The target is a phosphopantetheine-binding protein from Streptosporangiaceae.

Target sequence: MSDAPDALPRGEAEELVAAIWCDVFNLERIGRHDDFYELGGHSLLAIRMASRLRDTVGLKVPLRLILDNPTVAEMARLIQRPT

Starting nanobody, numbered sequentially like the target: QVQLVESVGGLVQPGDSLRLSCAASGPTSIIELTAWFRQVPGKEREFVSHIDDDGGTRYADSVEGRFTISRDSAKRTVYLQMNTLAPEDTAAYYCAAVYYVTGPGGSEPPVESWGQGTLVTVSS

All structures and binding effects here are computed by a model, not measured.

## Mutant 1

The entry for Y100→F + G106→V + E112→L lists the predicted effect on binding as strongly unfavorable relative to the parent, the best design so far. In the parent's CDR3, Y100 rests against target S51, the G106 backbone hydrogen-bonds to target R54, and E112 contacts target L44 while pairing with target R48. The mutant has no reliable placement. It loses a hydroxyl, a flexible glycine and a charge at once, so the cause is unresolved.

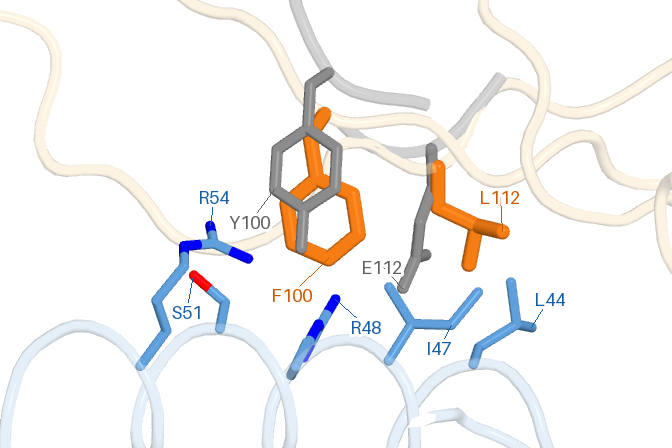
Y100→F and E112→L laid onto the parent's pose near target L44, I47, R48, S51 and R54, with old side chains gray, new ones orange and target residues blue. Each close-up shows one of several predicted models, with close polar atoms joined by dashes; the text follows the consensus of the predictions, so the two can differ.

## Mutant 2

The predicted binding call for L33→I is a loss. In CDR1, L33 lies against target S43 and I47, and with isoleucine the model cannot dock the binder convincingly. The two side chains are equally large, so branching nearer the backbone may fit poorly in this parent.

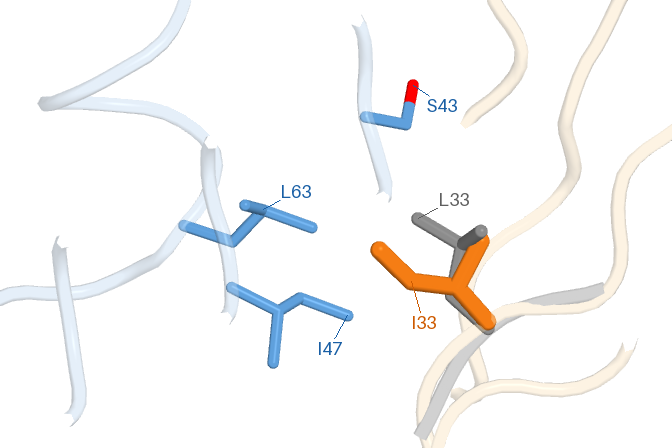
L33→I laid onto the parent's pose near target S43, I47 and L63.

## Mutant 3

With L33→F + A96→V + P110→F + E112→W, the binder is predicted to underperform the parent badly. Besides the L33 and E112 contacts, the parent has CDR3 A96 grazing target L44 and P110 against target I47, R48 and S51. No dependable pose emerges. Every substitution adds bulk, which suggests crowding without identifying a culprit.

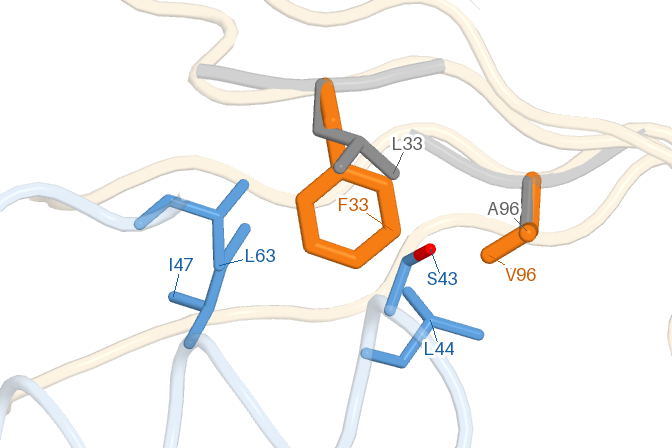
L33→F and A96→V laid onto the parent's pose near target S43, L44, I47 and L63.

## Mutant 4

For E32→Y, the computed effect on binding is essentially null. CDR1 E32 only brushes target I47, and tyrosine finds no consistent partner. The ring seems to add nothing in this pose, and the parent stays.

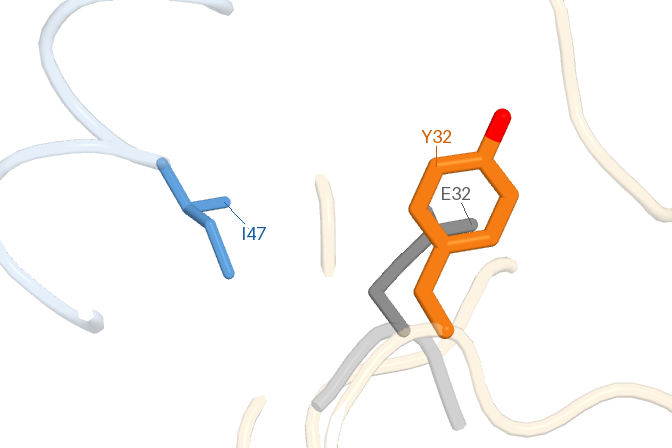
E32→Y beside target I47.

## Mutant 5

The call for E32→D is a predicted loss of binding. Aspartate keeps the charge on a shorter side chain, yet the pose becomes uncertain. Glutamate's marginal contact with target I47 does not explain this, particularly since tyrosine is tolerated.

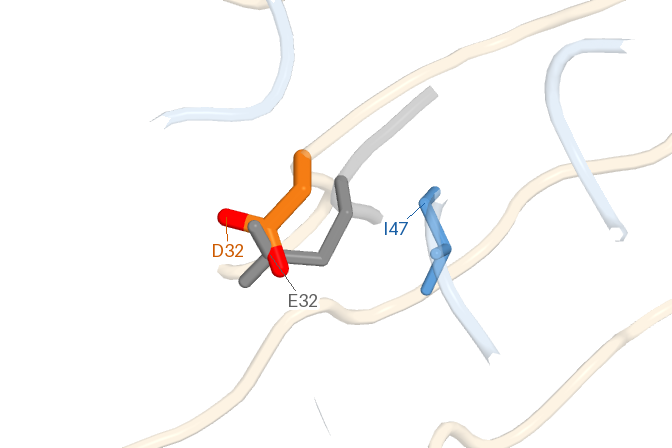
E32→D beside target I47.

## Mutant 6

Carrying R58→I, the binder underperforms the parent in the model. CDR2 R58 hydrogen-bonds to target Y37, lies along target L67 and forms a salt bridge with target D68. The mutant cannot be placed with confidence. Isoleucine is shorter and nonpolar, so lost reach and polar contacts are a plausible cause.

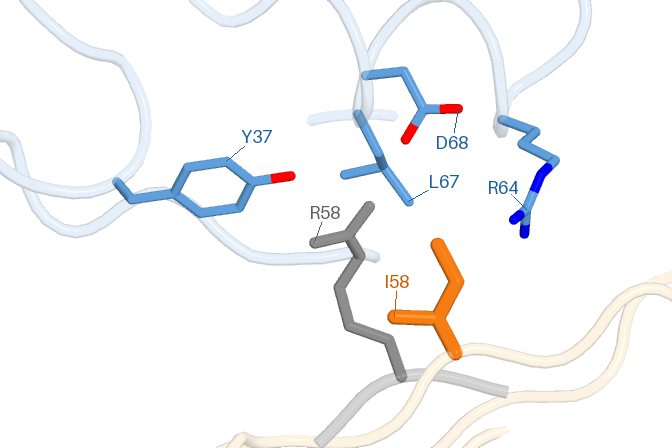
R58→I near target Y37, R64, L67 and D68.

## Mutant 7

The entry for L33→Y + Y100→G + S107→R shows a strongly unfavorable predicted effect, and no trustworthy pose. Tyrosine enlarges the residue facing target S43 and I47, while glycine removes the ring beside target S51. Arginine replaces a CDR3 serine that skims target R54 and D55, bringing positive charge near R54. Any of these could contribute.

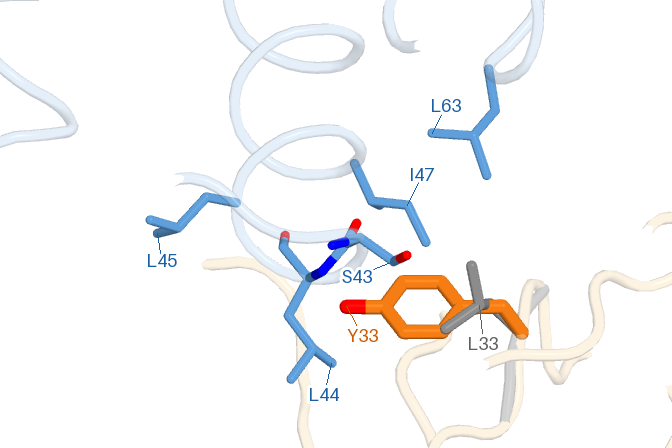
L33→Y laid onto the parent's pose near target S43, L44, L45, I47 and L63.

## Mutant 8

The predicted call for D52→F + Y100→W + P110→V + E112→P is a gain, and this mutant becomes the parent. The pose shifts. In CDR2, D52 has no steady partner, whereas F52 lies against target R64 and L67. W100 leaves target S51 for A50, R54 and K60. V110 keeps only target I47 from proline's contacts, and P112 also meets I47, giving up glutamate's contact with L44 and salt bridge with R48.

Elsewhere, binder E32 now touches target L63 and hydrogen-bonds to its backbone, and binder R58 leans on target Y37 but loses its salt bridge with D68. Binder L33 parts from target I47, and binder H50 no longer nestles against target S43, though their hydrogen bond remains. Aromatic rings suit leucine and the aliphatic stems of arginine and lysine, so the new packing may outweigh the lost charge pairs. No substitution can be credited alone.

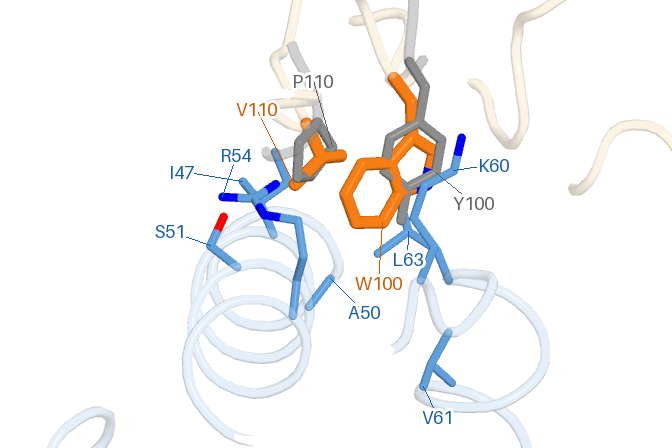
Y100→W and P110→V, with the old binder laid onto the new pose, near target I47, A50, S51, R54, K60, V61 and L63.

## Mutant 9

With L33→I + H50→I + D54→Q + P109→I, predicted binding falls far below the parent's. There, L33 contacts target S43 and L63, CDR2 H50 hydrogen-bonds to S43, and CDR2 D54 pairs with target R64. CDR3 P109 has no regular contact. The mutant lacks a credible pose. Losing the hydrogen bond and salt bridge is a likely contributor, though neither change is tested alone.

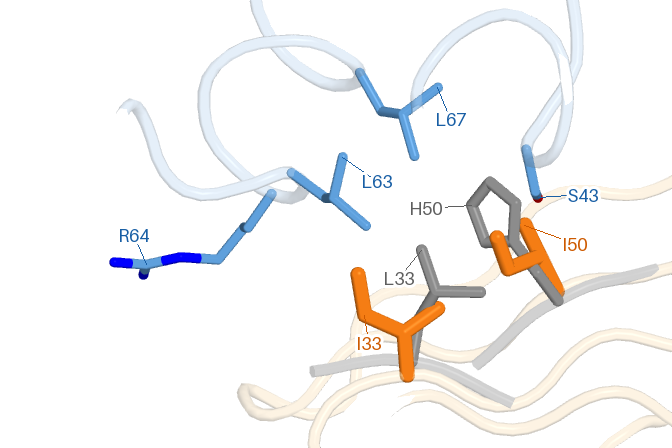
L33→I and H50→I laid onto the parent's pose near target S43, L63, R64 and L67.

## Mutant 10

For L33→I + P109→E + V111→L, the computed effect on binding is favorable, and all three substitutions carry forward. I33 keeps leucine's contacts with target S43 and L63 and adds L67. In CDR3, E109 stays clear of the target and L111 only grazes target I47, like the residues they replace, but neighboring V110 now also reaches target S51 and L63.

Isoleucine may suit the leucine-rich surface it faces in the shifted pose, which would reconcile this result with mutant 2. The CDR3 substitutions could equally help by reshaping the loop.

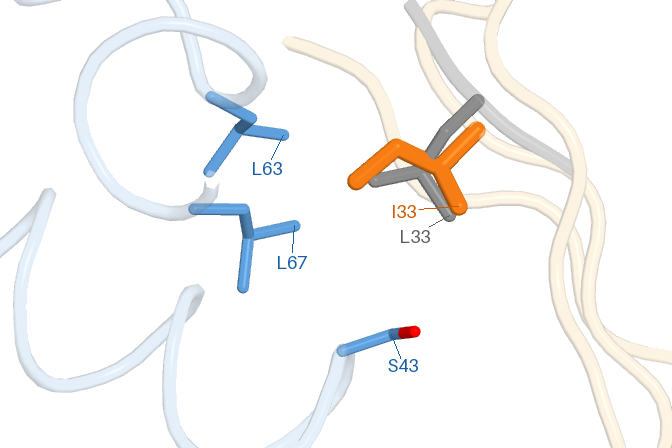
L33→I near target S43, L63 and L67.

## Mutant 11

The call for E32→W + I33→T + R58→P + P112→A is a large predicted loss. The model finds no convincing arrangement. Tryptophan removes the carboxylate that bonds to the backbone of target L63, and threonine puts a hydroxyl beside target L63 and L67. Proline replaces the long side chain against target Y37, and alanine the ring against target I47. Their separate costs are unknown.

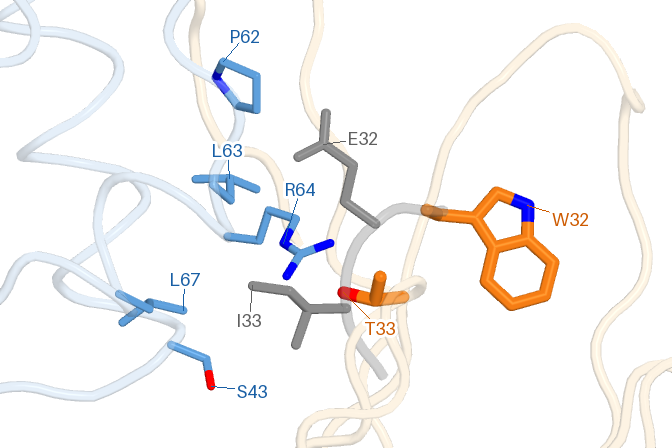
I33→T and E32→W laid onto the parent's pose near target S43, P62, L63, R64 and L67.

## Mutant 12

Carrying I33→Q, the binder is expected to underperform the parent by a wide margin. Isoleucine sits against target S43, L63 and L67, while glutamine yields no secure pose. A polar amide is probably a poor match for the leucines. Because the substitution stands alone, it shows how sensitive position 33 is.

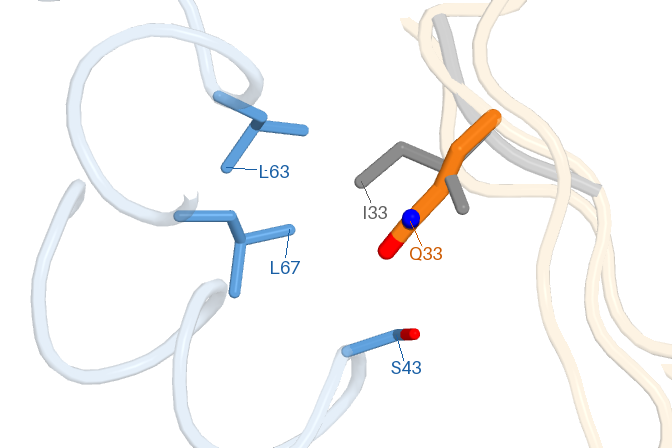
I33→Q laid onto the parent's pose near target S43, L63 and L67.

## Mutant 13

The entry for E32→D + I33→T + F52→L + V110→A gives a strongly unfavorable predicted effect. Each side chain shrinks at an occupied site: E32 at the backbone of target L63, I33 at target S43, L63 and L67, F52 at target R64 and L67, and V110 at target I47, A50, S51 and L63. The pose is unresolved, perhaps because the binder now underfills the interface.

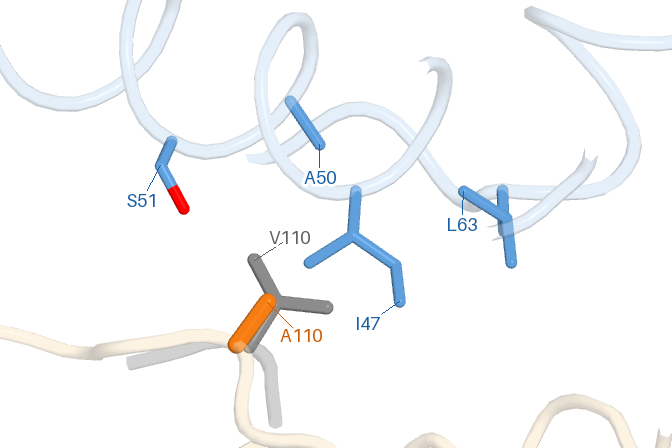
V110→A near target I47, A50, S51 and L63.

## Mutant 14

The predicted binding call for V98→L is a gain, making this mutant the parent. In CDR3, valine contacts target I47 and L63, whereas leucine keeps I47 and trades L63 for S43. Binder H50 settles against target S43 again, and binder P112 moves from target I47 to L44. This lone substitution earns the credit, probably because the longer nonpolar side chain fills the space along that target helix more snugly.

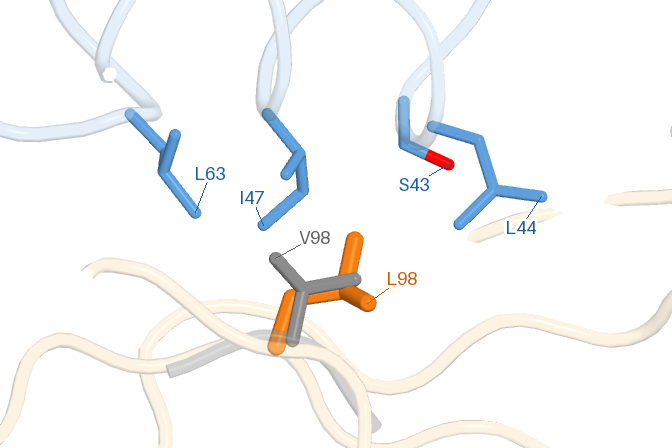
V98→L near target S43, L44, I47 and L63.

## Mutant 15

With F52→W, the binder is predicted to do far worse than the parent. Tryptophan keeps phenylalanine's contacts with target R64 and L67 and adds L63, so the contacts do not explain the drop. The larger ring may fit awkwardly even while touching more of the target.

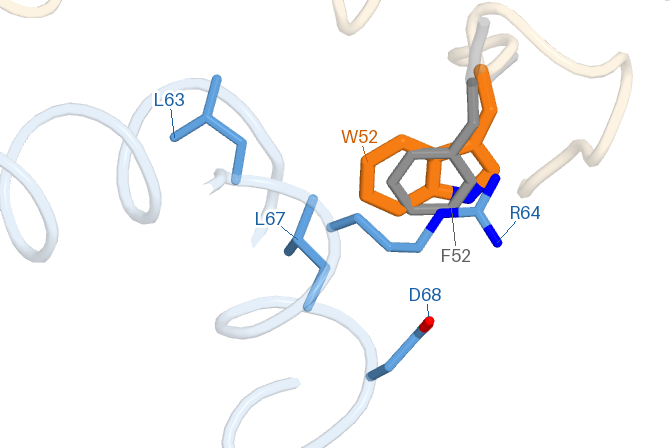
F52→W near target L63, R64, L67 and D68.

## Mutant 16

For I33→L + D54→E + E108→Y + P112→E, the computed effect is strongly unfavorable. In the parent, I33 contacts target S43 and L63, D54 pairs with target R64, CDR3 E108 lies against target K60, and P112 meets target L44. The mutant gives no reliable complex. Removing an acid beside the lysine or adding one beside the leucine could hurt, as could the subtler shape changes at 33 and 54.

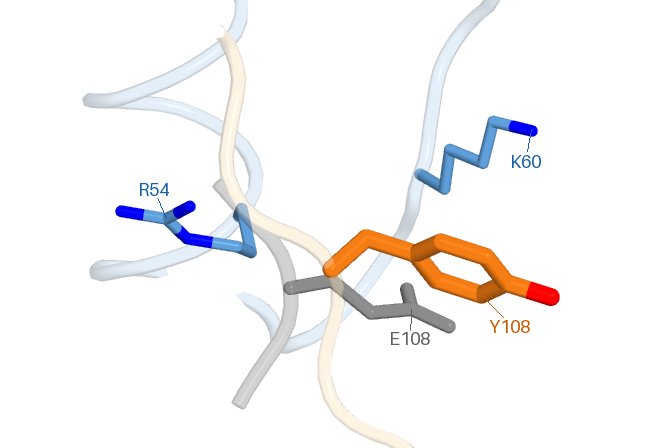
E108→Y near target R54 and K60.

## Mutant 17

The call for F52→L + R58→H + W100→Y is a large predicted loss. L52 keeps target L67 but loses R64, and H58 still contacts target Y37. Y100 retains tryptophan's contact with target K60 and hydrogen bond to the V61 backbone, but trades packing against A50 and R54 for V61 and L63.

Binder E32 gains target P62 and a hydrogen bond to the R64 backbone, and binder I33 regains target L67. However, binder D54 loses its salt bridge with target R64, framework F37 loses target H42, and V110 loses target A50. The smaller side chains may cover both ends of the site less well, but their effects cannot be separated.

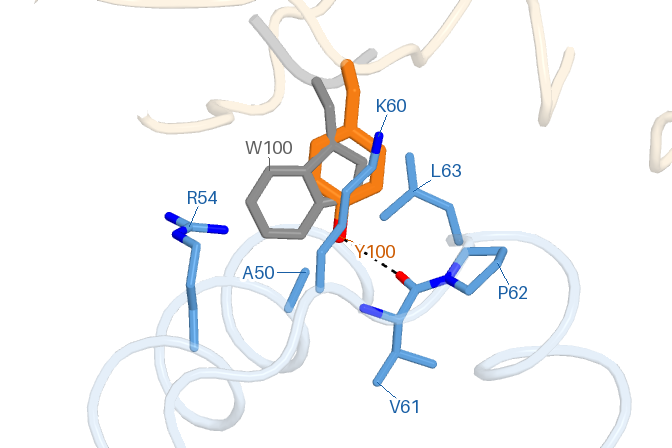
W100→Y near target A50, R54, K60, V61, P62 and L63.

## What the target wants

The best design is mutant 14, which carries L33→I + D52→F + V98→L + Y100→W + P109→E + P110→V + V111→L + E112→P. Its predicted binding is far better than the starting nanobody's, with moderate confidence in the modelled interface.

Final sequence: QVQLVESVGGLVQPGDSLRLSCAASGPTSIIEITAWFRQVPGKEREFVSHIFDDGGTRYADSVEGRFTISRDSAKRTVYLQMNTLAPEDTAAYYCAALYWVTGPGGSEEVLPSWGQGTLVTVSS

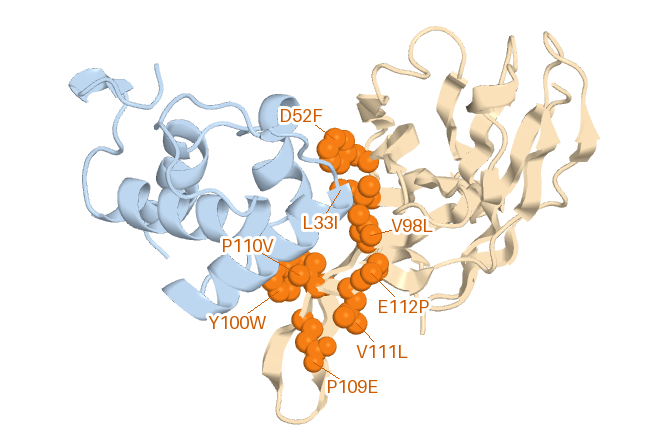
The final complex, with the target pale blue, the binder pale orange and side chains that differ from the start shown as orange spheres.

The predictions favor closely fitted nonpolar side chains over the target's helical surface around S43, L44, I47, L63 and L67. Single substitutions support leucine over valine at binder position 98, isoleucine over glutamine at 33, and phenylalanine over tryptophan at 52. Binder W100, spanning target A50, R54 and K60, is supported only in combination, as are V110 and P112. Framework F37, F47 and W114 cover target H42 and L44.

Around this core, the favored design keeps acidic side chains where the target offers partners: E32 at the L63 backbone, D54 at R64 and E108 beside K60. Binder H50 rests against target S43, and R58 against target Y37. The starting salt bridges to target R48 and D68 appear dispensable in the shifted pose.

The predictions argue against a polar residue at binder position 33, a ring larger than phenylalanine's at 52, and shrinking several contact residues together. Fit appears to matter more than added contact, and a side chain disfavored in one pose can belong to a better design in another.